Reading a minibinder interface on an archaeal protein adenylyltransferase

The most distinctive residue of this site is a tryptophan on a helix of the target, an archaeal protein adenylyltransferase. It forms a hydrophobic patch with neighbouring isoleucines, beside a strand and a leucine-rich loop, with charged residues around the rim. Every structure and binding outcome here comes from computation, and none has been measured in an experiment.

Target sequence: MKIIKEKYQPEKILIFGSRARGDHLLESDMDIIIVSSKFQGIDWIKRIREVSDLWEGLVLLEPLCYTPQEFEEKRKQIGIVNQAVKEGVEV

Starting binder, a 68-residue minibinder: SMYERLLRQADPEVRRRMERLHYLLRNFHFPDETAYQMIMAVVKFARRQGHSLAFQRAAQRVFLDVLQ

Here is the predicted structure of the unmutated complex.
């Protein structure tokens, strides 16, 4: 997480899914949304590859990576980002 | 290739899903978020079948690379 924060200097990181609800298994993925202006101009799949490569945690990371504008648009739509805003934990 | 090495390590059920996923991603176009969800479904299945974190990370990376 420290390396990801250093590279992307995110405006927001949300943990969501089972870990945010507290009903996760020890092996459960780390579901996160990362919001950073530094993603601007970077292909969406490439963002996920780069963030995943920097992850050094003991469980699989499942990141979703948005610019601030993309995040604000996605949170207004019914879907995973909207739900993550409702139940997620900001870090 | 890393893909072929993972297929050899995979149990039969995981291997079948990896082969199907590989075929789908190579032959059809999907929106990025849909393709990502398809990848993660196979990776999570591999975890449930007992494959190591190293296997899971490698599988995730191999399929993300197919999309590039």

The binder presents its third and fourth helices to the target. On helix 3, Asp32, Glu33 and Tyr36 gather around target Trp44, while Lys44 and Arg47 pair with target carboxylates. On helix 4, Leu53 meets the target's leucine-rich loop, and Leu64 and Leu67 cover target Ile45. Substitutions always refer to the binder, and each candidate is compared with the parent, meaning the best design so far.

Candidate 1. With Y36F/M40D/L67V, binding is expected to fall sharply relative to the parent. No reliable bound arrangement emerges, so only the old contacts can guide us. Binder Tyr36 lies against target Trp44, Ile48, Glu62 and Leu64 and hydrogen bonds to the Pro63 backbone, while binder Met40 rests on target Leu60 and Glu62. An aspartate there would put negative charge beside a leucine and another acid. That is a plausible culprit, but the missing hydroxyl at 36 and the shorter side chain at 67 may also contribute.

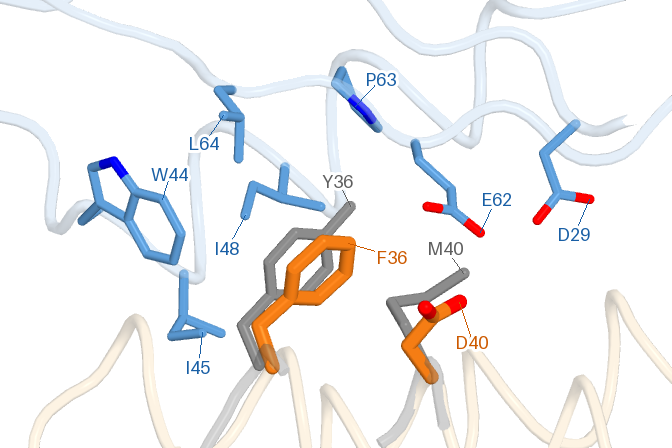
Y36F and M40D near target Trp44, Ile48, Glu62 and Pro63, with old side chains in gray, new ones in orange and target residues in blue. Here and below, any dashes link polar atoms that lie close in one sampled model; the text follows the consensus of the predictions, so the two can differ.

Candidate 2. Incorporating Y36F/R57Y/L64F is predicted to reduce affinity greatly. Again the complex cannot be modelled with confidence. In the parent, binder Arg57 hydrogen bonds to the backbone of target Ser52 and Trp55, and binder Leu64 fits among target Ile45, Ile48 and Arg49. Tyrosine cannot reproduce arginine's spread of donors, and phenylalanine may crowd the leucine's space, though neither effect is isolated.

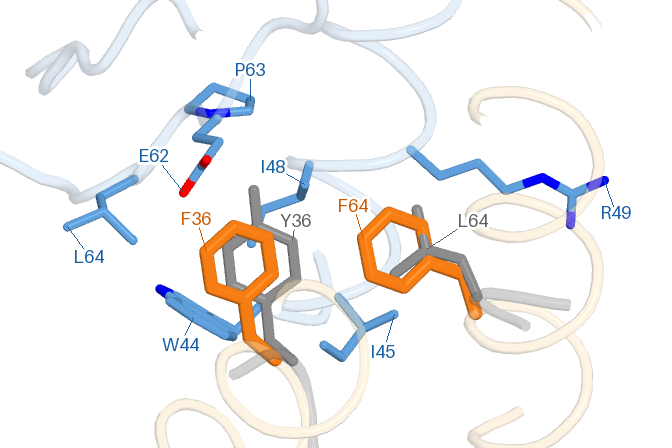
Y36F and L64F with target Trp44, Ile45, Ile48 and Arg49.

Candidate 3. For R47K, the computed verdict is beneficial. Binder Arg47 forms a salt bridge with target Asp29. Lysine keeps it and adds a hydrogen bond to the backbone of target Glu27, so the compact amine seems to suit this acidic loop better than the broad guanidinium. As the only change, R47K earns the credit and is carried forward into the new parent.

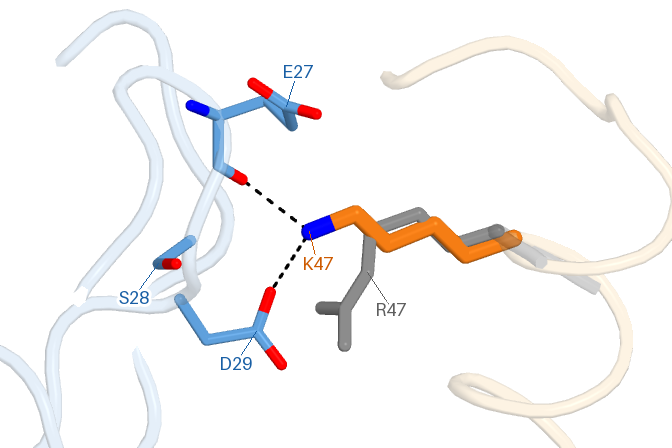
R47K beside target Glu27, Ser28 and Asp29.

Candidate 4. Once K44P/K47Y is introduced, binding is expected to drop far below the parent's. Binder Lys44 pairs with target Glu62, whereas proline hardly reaches it and is also liable to distort helix 3. Tyr47 leans against target Glu27 but gives up both the backbone hydrogen bond and the salt bridge to Asp29. Taking positive charge away from this acidic edge probably accounts for much of the loss.

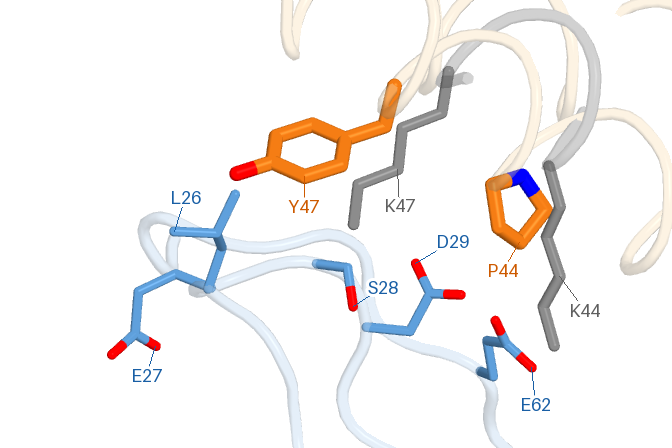
K44P and K47Y with target Glu27, Asp29 and Glu62.

Candidate 5. Making E33T/R57W should cut affinity steeply, according to the prediction. Binder Glu33 touches target Trp44, hydrogen bonds to Tyr66 and forms a salt bridge with Lys74; threonine retains only the tryptophan contact. Binder Trp57 merely grazes the target where arginine bonded to its backbone. Binder Tyr36 also loses its hydrogen bond, and binder Met40 and Leu64 lose some packing, suggesting that the disturbance spreads across the interface.

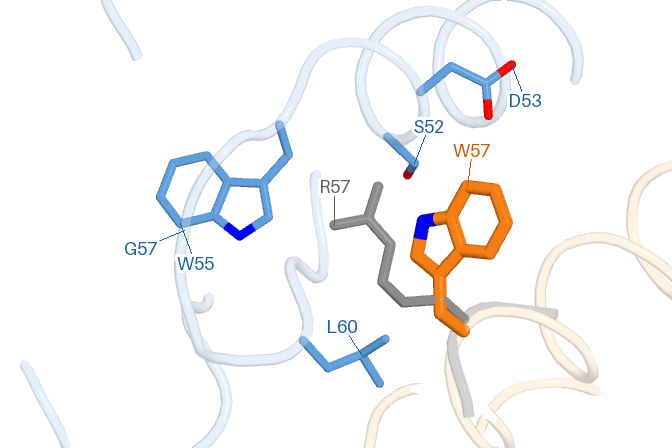
R57W near target Ser52, Asp53, Trp55 and Leu60.

Candidate 6. V14T comes out as inconsequential for predicted binding. Position 14 is on binder helix 2, and neither valine nor the similarly shaped but polar threonine makes lasting contact with the target. The parent stays as it is.

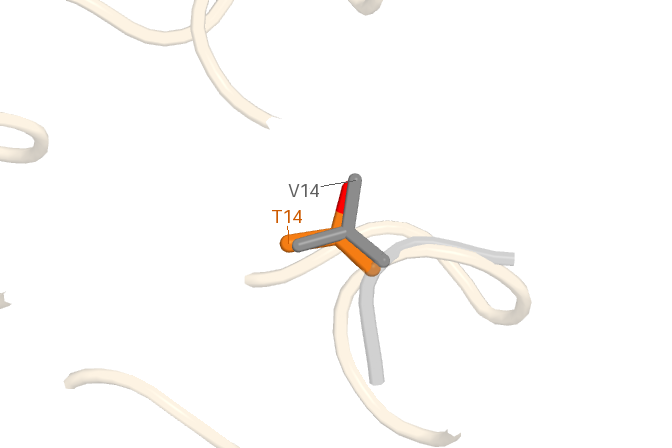
V14T, with no target residue close enough to be drawn.

Candidate 7. With E33K/R57K in place, binding is expected to weaken drastically. The model finds no dependable placement for the binder. Lysine at 33 reverses the charge facing target Lys74, which would turn attraction into repulsion. Lysine at 57 keeps the charge but may be unable to bridge the backbone of target Ser52 and Trp55 as arginine does. Either could be responsible.

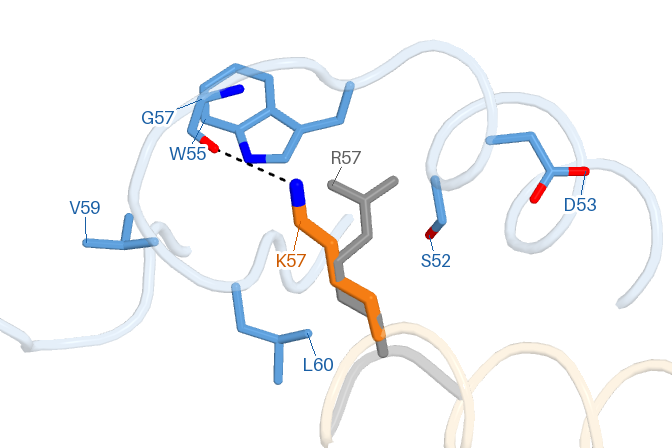
R57K near target Ser52, Trp55 and Gly57.

Candidate 8. Incorporating K47Y/Q68M is predicted to reduce affinity. The binder's terminal Gln68 only brushes the target, while methionine settles against target Ile45, Lys46 and Arg49. Binder Tyr36 gains contact with target Glu62, and binder Lys44 pairs with target Asp29. But Tyr47 again trades lysine's polar bonds for simple contact with target Glu27, and the gains apparently fail to cover that cost.

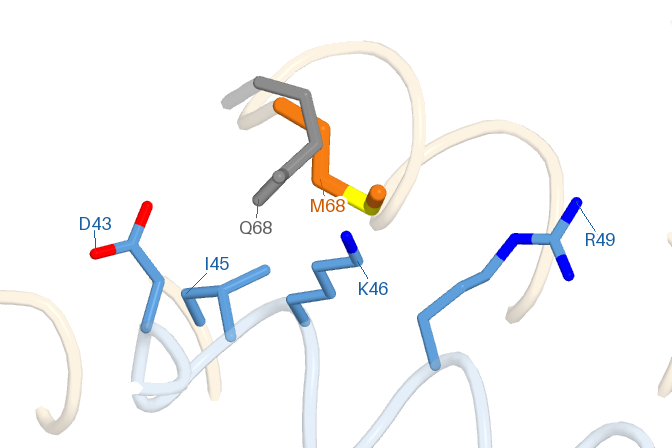
Q68M with target Asp43, Ile45, Lys46 and Arg49.

Candidate 9. On E19R/Y36F/Q60M, the prediction is favorable. Binder position 19 stays clear of the target. Phe36 loses the hydrogen bond to the target Pro63 backbone but keeps the hydrophobic contacts and also touches Glu62. Met60 gives up glutamine's bond to the target Leu61 backbone and sits loosely near Ile48 and Leu60. Elsewhere, binder Val43 now meets target Leu60, and binder Gln68 meets target Arg49.

Better overall packing is possible, but the contacts do not clearly explain the gain or assign it to one substitution. All three enter the new parent. Evidently Y36F can be tolerated, which points toward its companions in candidates 1 and 2.

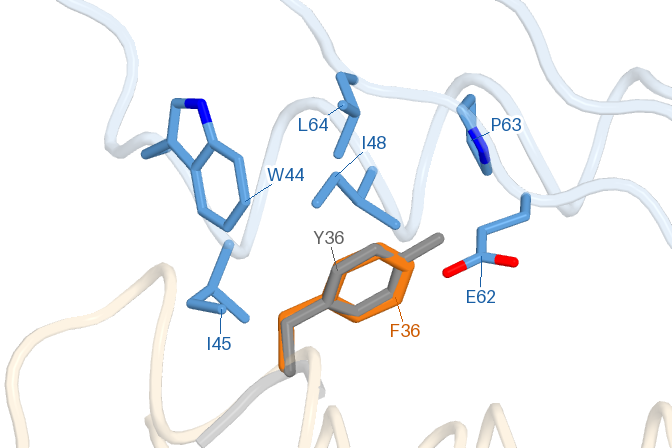
Y36F among target Trp44, Ile48, Glu62, Pro63 and Leu64.

Candidate 10. When E33Q/F36L/R57T is applied, binding is expected to decrease by a wide margin. Binder Gln33 loses the links to target Tyr66 and Lys74. Leu36 reaches only target Trp44, abandoning Ile48, Glu62 and Leu64, so it seems too small to replace the ring. Thr57 loses the backbone hydrogen bond, which in this parent goes to target Gly57. Binder Arg61 picks up bonds to target Ser52, but binder Val43 and Leu64 lose hydrophobic contacts.

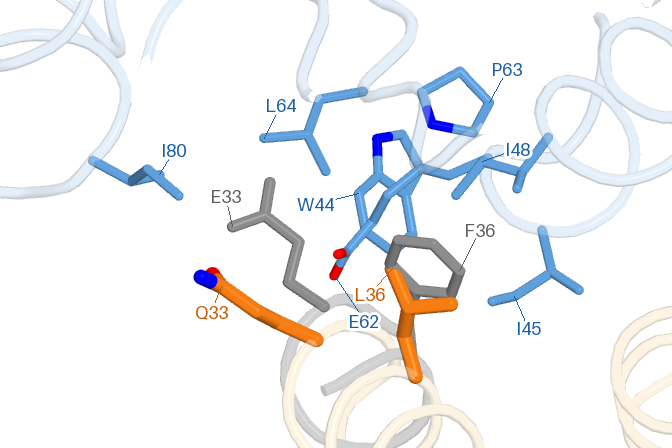
F36L and E33Q with target Trp44, Ile48, Leu64 and Ile80.

Candidate 11. Introducing D32A/F36Y is predicted to boost affinity. Binder Asp32 sits uncomfortably close to target Asp43; alanine removes that like-charge pairing, suits a helix and still touches target Trp44 and Ile45. Restoring Tyr36 recovers the hydrogen bond to the target Pro63 backbone. Both plausibly help, even though binder Glu33 lets go of target Tyr66 and binder Gln68 of target Arg49. This becomes the parent, with Arg19, Lys47 and Met60 retained.

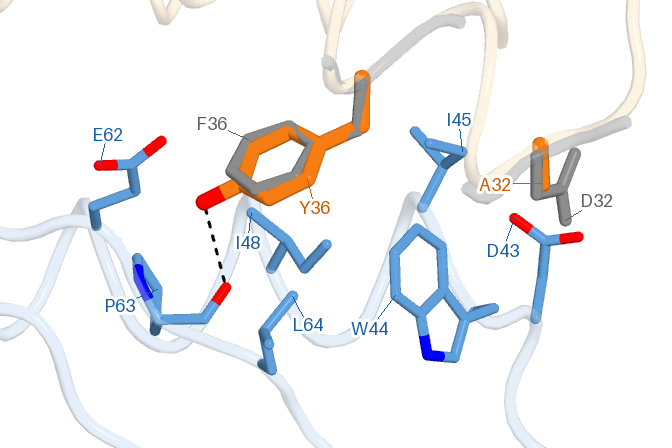
F36Y and D32A with target Asp43, Trp44, Ile45 and Pro63.

Candidate 12. For V43A/R57L/Q68Y, the computed verdict is strongly detrimental. Binder Ala43 scarcely reaches target Leu60, which valine covered. Leu57 touches that leucine but cannot hydrogen bond to the backbone of target Ser52 and Trp55. Binder Tyr68 gains a hydrogen bond to target Lys46, and binder Arg61 bonds to target Ser52, yet these appear to be poor compensation. Every replacement of Arg57 so far accompanies a large predicted loss, though always alongside other changes.

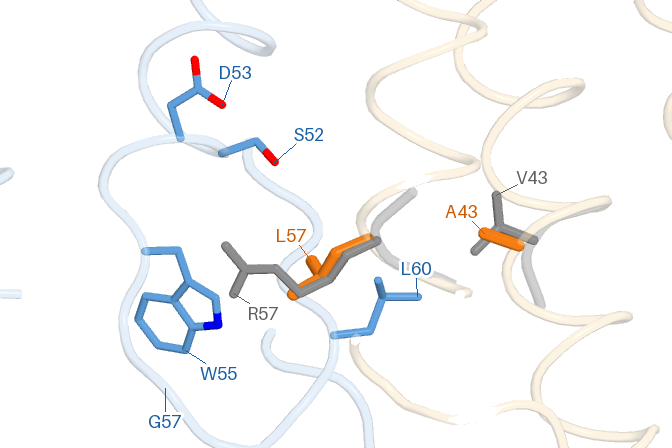
R57L and V43A near target Ser52, Trp55 and Leu60.

Candidate 13. With Y36W/L53S, expected binding falls well below the parent's. Binder Trp36 still contacts target Trp44 and Ile48, but loses the bond to the Pro63 backbone and the contact with Leu64. Binder Leu53 nestles against target Leu58, Val59 and Leu60, and the small, polar serine all but leaves that patch. Nearby, binder Arg57 releases target Ser52. Lost hydrophobic burial probably matters, despite regained links from binder Glu33 to target Tyr66 and binder Lys44 to target Asp29.

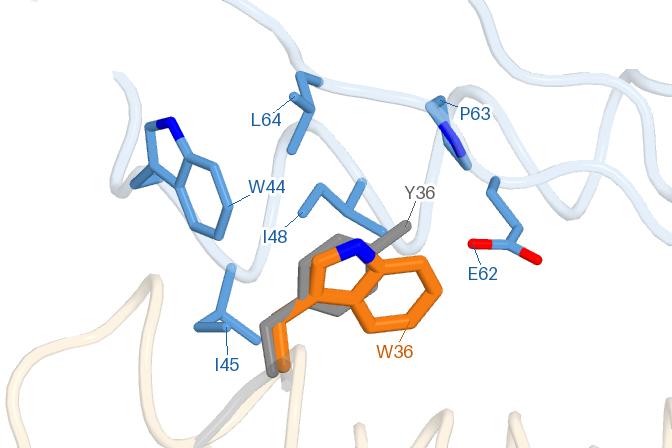
Y36W among target Trp44, Ile48, Glu62 and Pro63.

Candidate 14. Incorporating A32K/V43L should lower affinity, by the model's estimate. Binder Lys32 keeps alanine's contacts with target Trp44 and Ile45 but forms no salt bridge with Asp43, so the opposite charge brings no visible benefit. Binder Leu43, although larger than valine, makes poorer contact with target Leu60, and binder Met40 also comes away from that residue. The fit around it appears sensitive to shape.

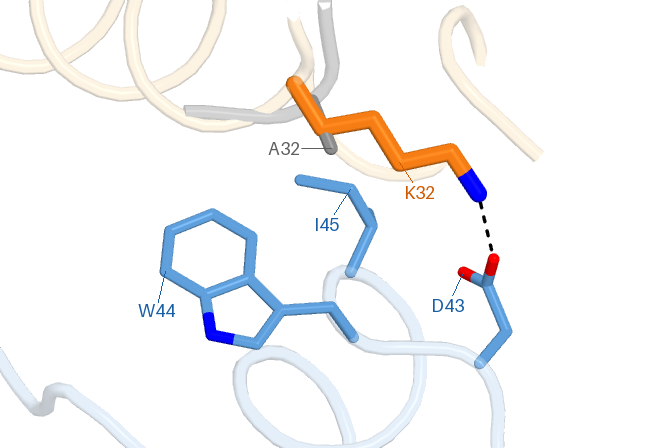
A32K beside target Asp43, Trp44 and Ile45.

Candidate 15. E33V/K44V is predicted to be highly unfavorable. Binder Val33 still touches target Trp44 but cannot pair with Lys74, and binder Val44 loses the salt bridge to target Glu62. Both charge pairs disappear with no new packing in exchange, and valine's β-branching may also weaken helix 3.

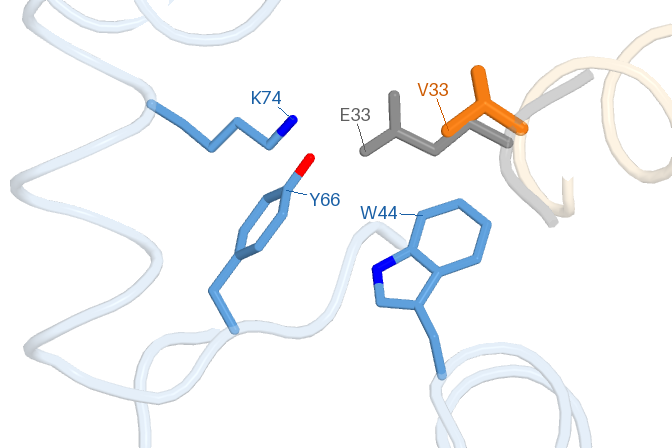
E33V with target Trp44, Tyr66 and Lys74.

Candidate 16. Once Q37R is made, binding is expected to stay about level with the parent. Position 37 is on binder helix 3, right beside Tyr36, yet neither glutamine nor arginine engages the target consistently. The added charge apparently finds no partner, and the substitution is not kept.

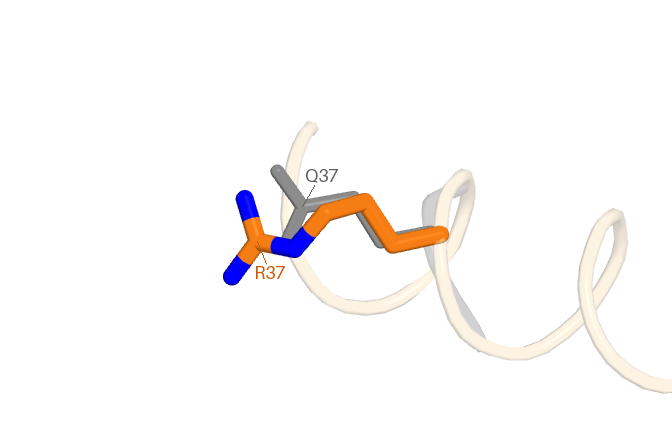
Q37R, which has no target residue near enough to show.

Candidate 17. Incorporating A32E/E33D/K47Q is predicted to reduce affinity severely. Binder Glu32 puts negative charge back beside target Asp43. Binder Asp33 keeps its charge but loses the salt bridge to target Lys74, presumably because it is too short. Binder Gln47 hydrogen bonds to target Asp29 but lacks lysine's charge pairing and its bond to the Glu27 backbone. Each change looks unhelpful, though their shares cannot be separated.

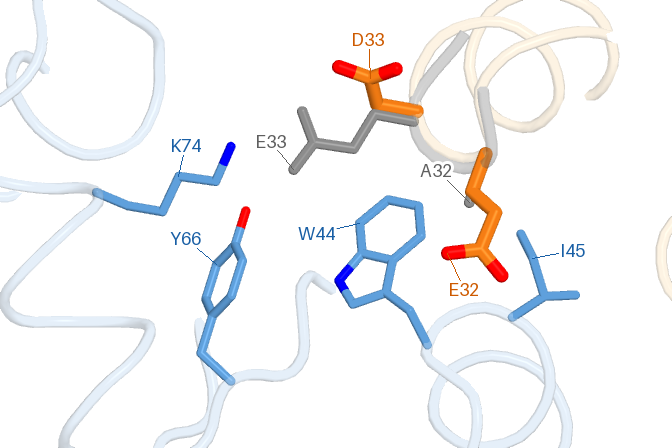
A32E and E33D with target Trp44, Ile45, Tyr66 and Lys74.

The best design overall is candidate 11, which differs from the start by E19R/D32A/R47K/Q60M. It is predicted to bind far better than the starting binder, and its interface is modelled with confidence.

Final binder sequence: SMYERLLRQADPEVRRRMRRLHYLLRNFHFPAETAYQMIMAVVKFAKRQGHSLAFQRAAMRVFLDVLQ

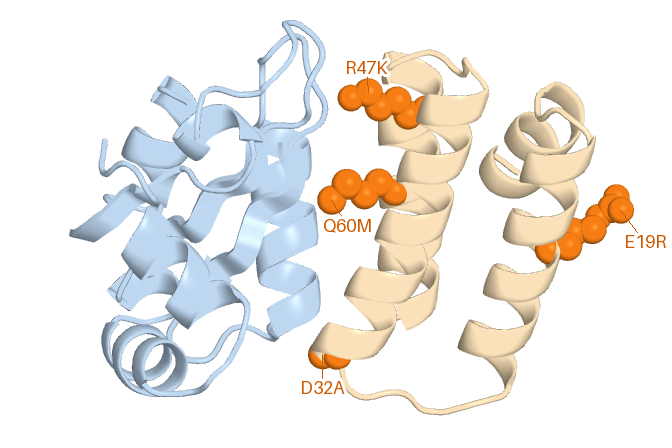
The whole final complex, with the target in pale blue, the binder in pale orange and side chains that differ from the start as orange spheres.

So what does this target want? The predictions favor a hydrophobic centre built on an aromatic ring at binder position 36, against target Trp44, Ile48 and Leu64. Tyrosine adds a backbone hydrogen bond, and phenylalanine is tolerated. Binder Met40, Val43 and Leu53 cover the target's Leu60 region, while binder Leu64 and Leu67 cover target Ile45. Position 32 does best small and neutral.

Around that centre, the predictions favor charged side chains with the right reach: binder Glu33 for target Lys74, Lys44 for target Glu62, Lys47 for target Asp29 and the Glu27 backbone, and Arg57 for the backbone of target Ser52 and Trp55. Binder Arg61 and Asp65 also pair with target Asp53 and Arg49, though neither is varied here. The models suggest avoiding acids at 32 or 40, uncharged residues at 44 or 47, replacements for Glu33 or Arg57, and smaller side chains at 36, 43 or 53. Only R47K is an isolated improvement, so the other preferences remain inferences from combined substitutions.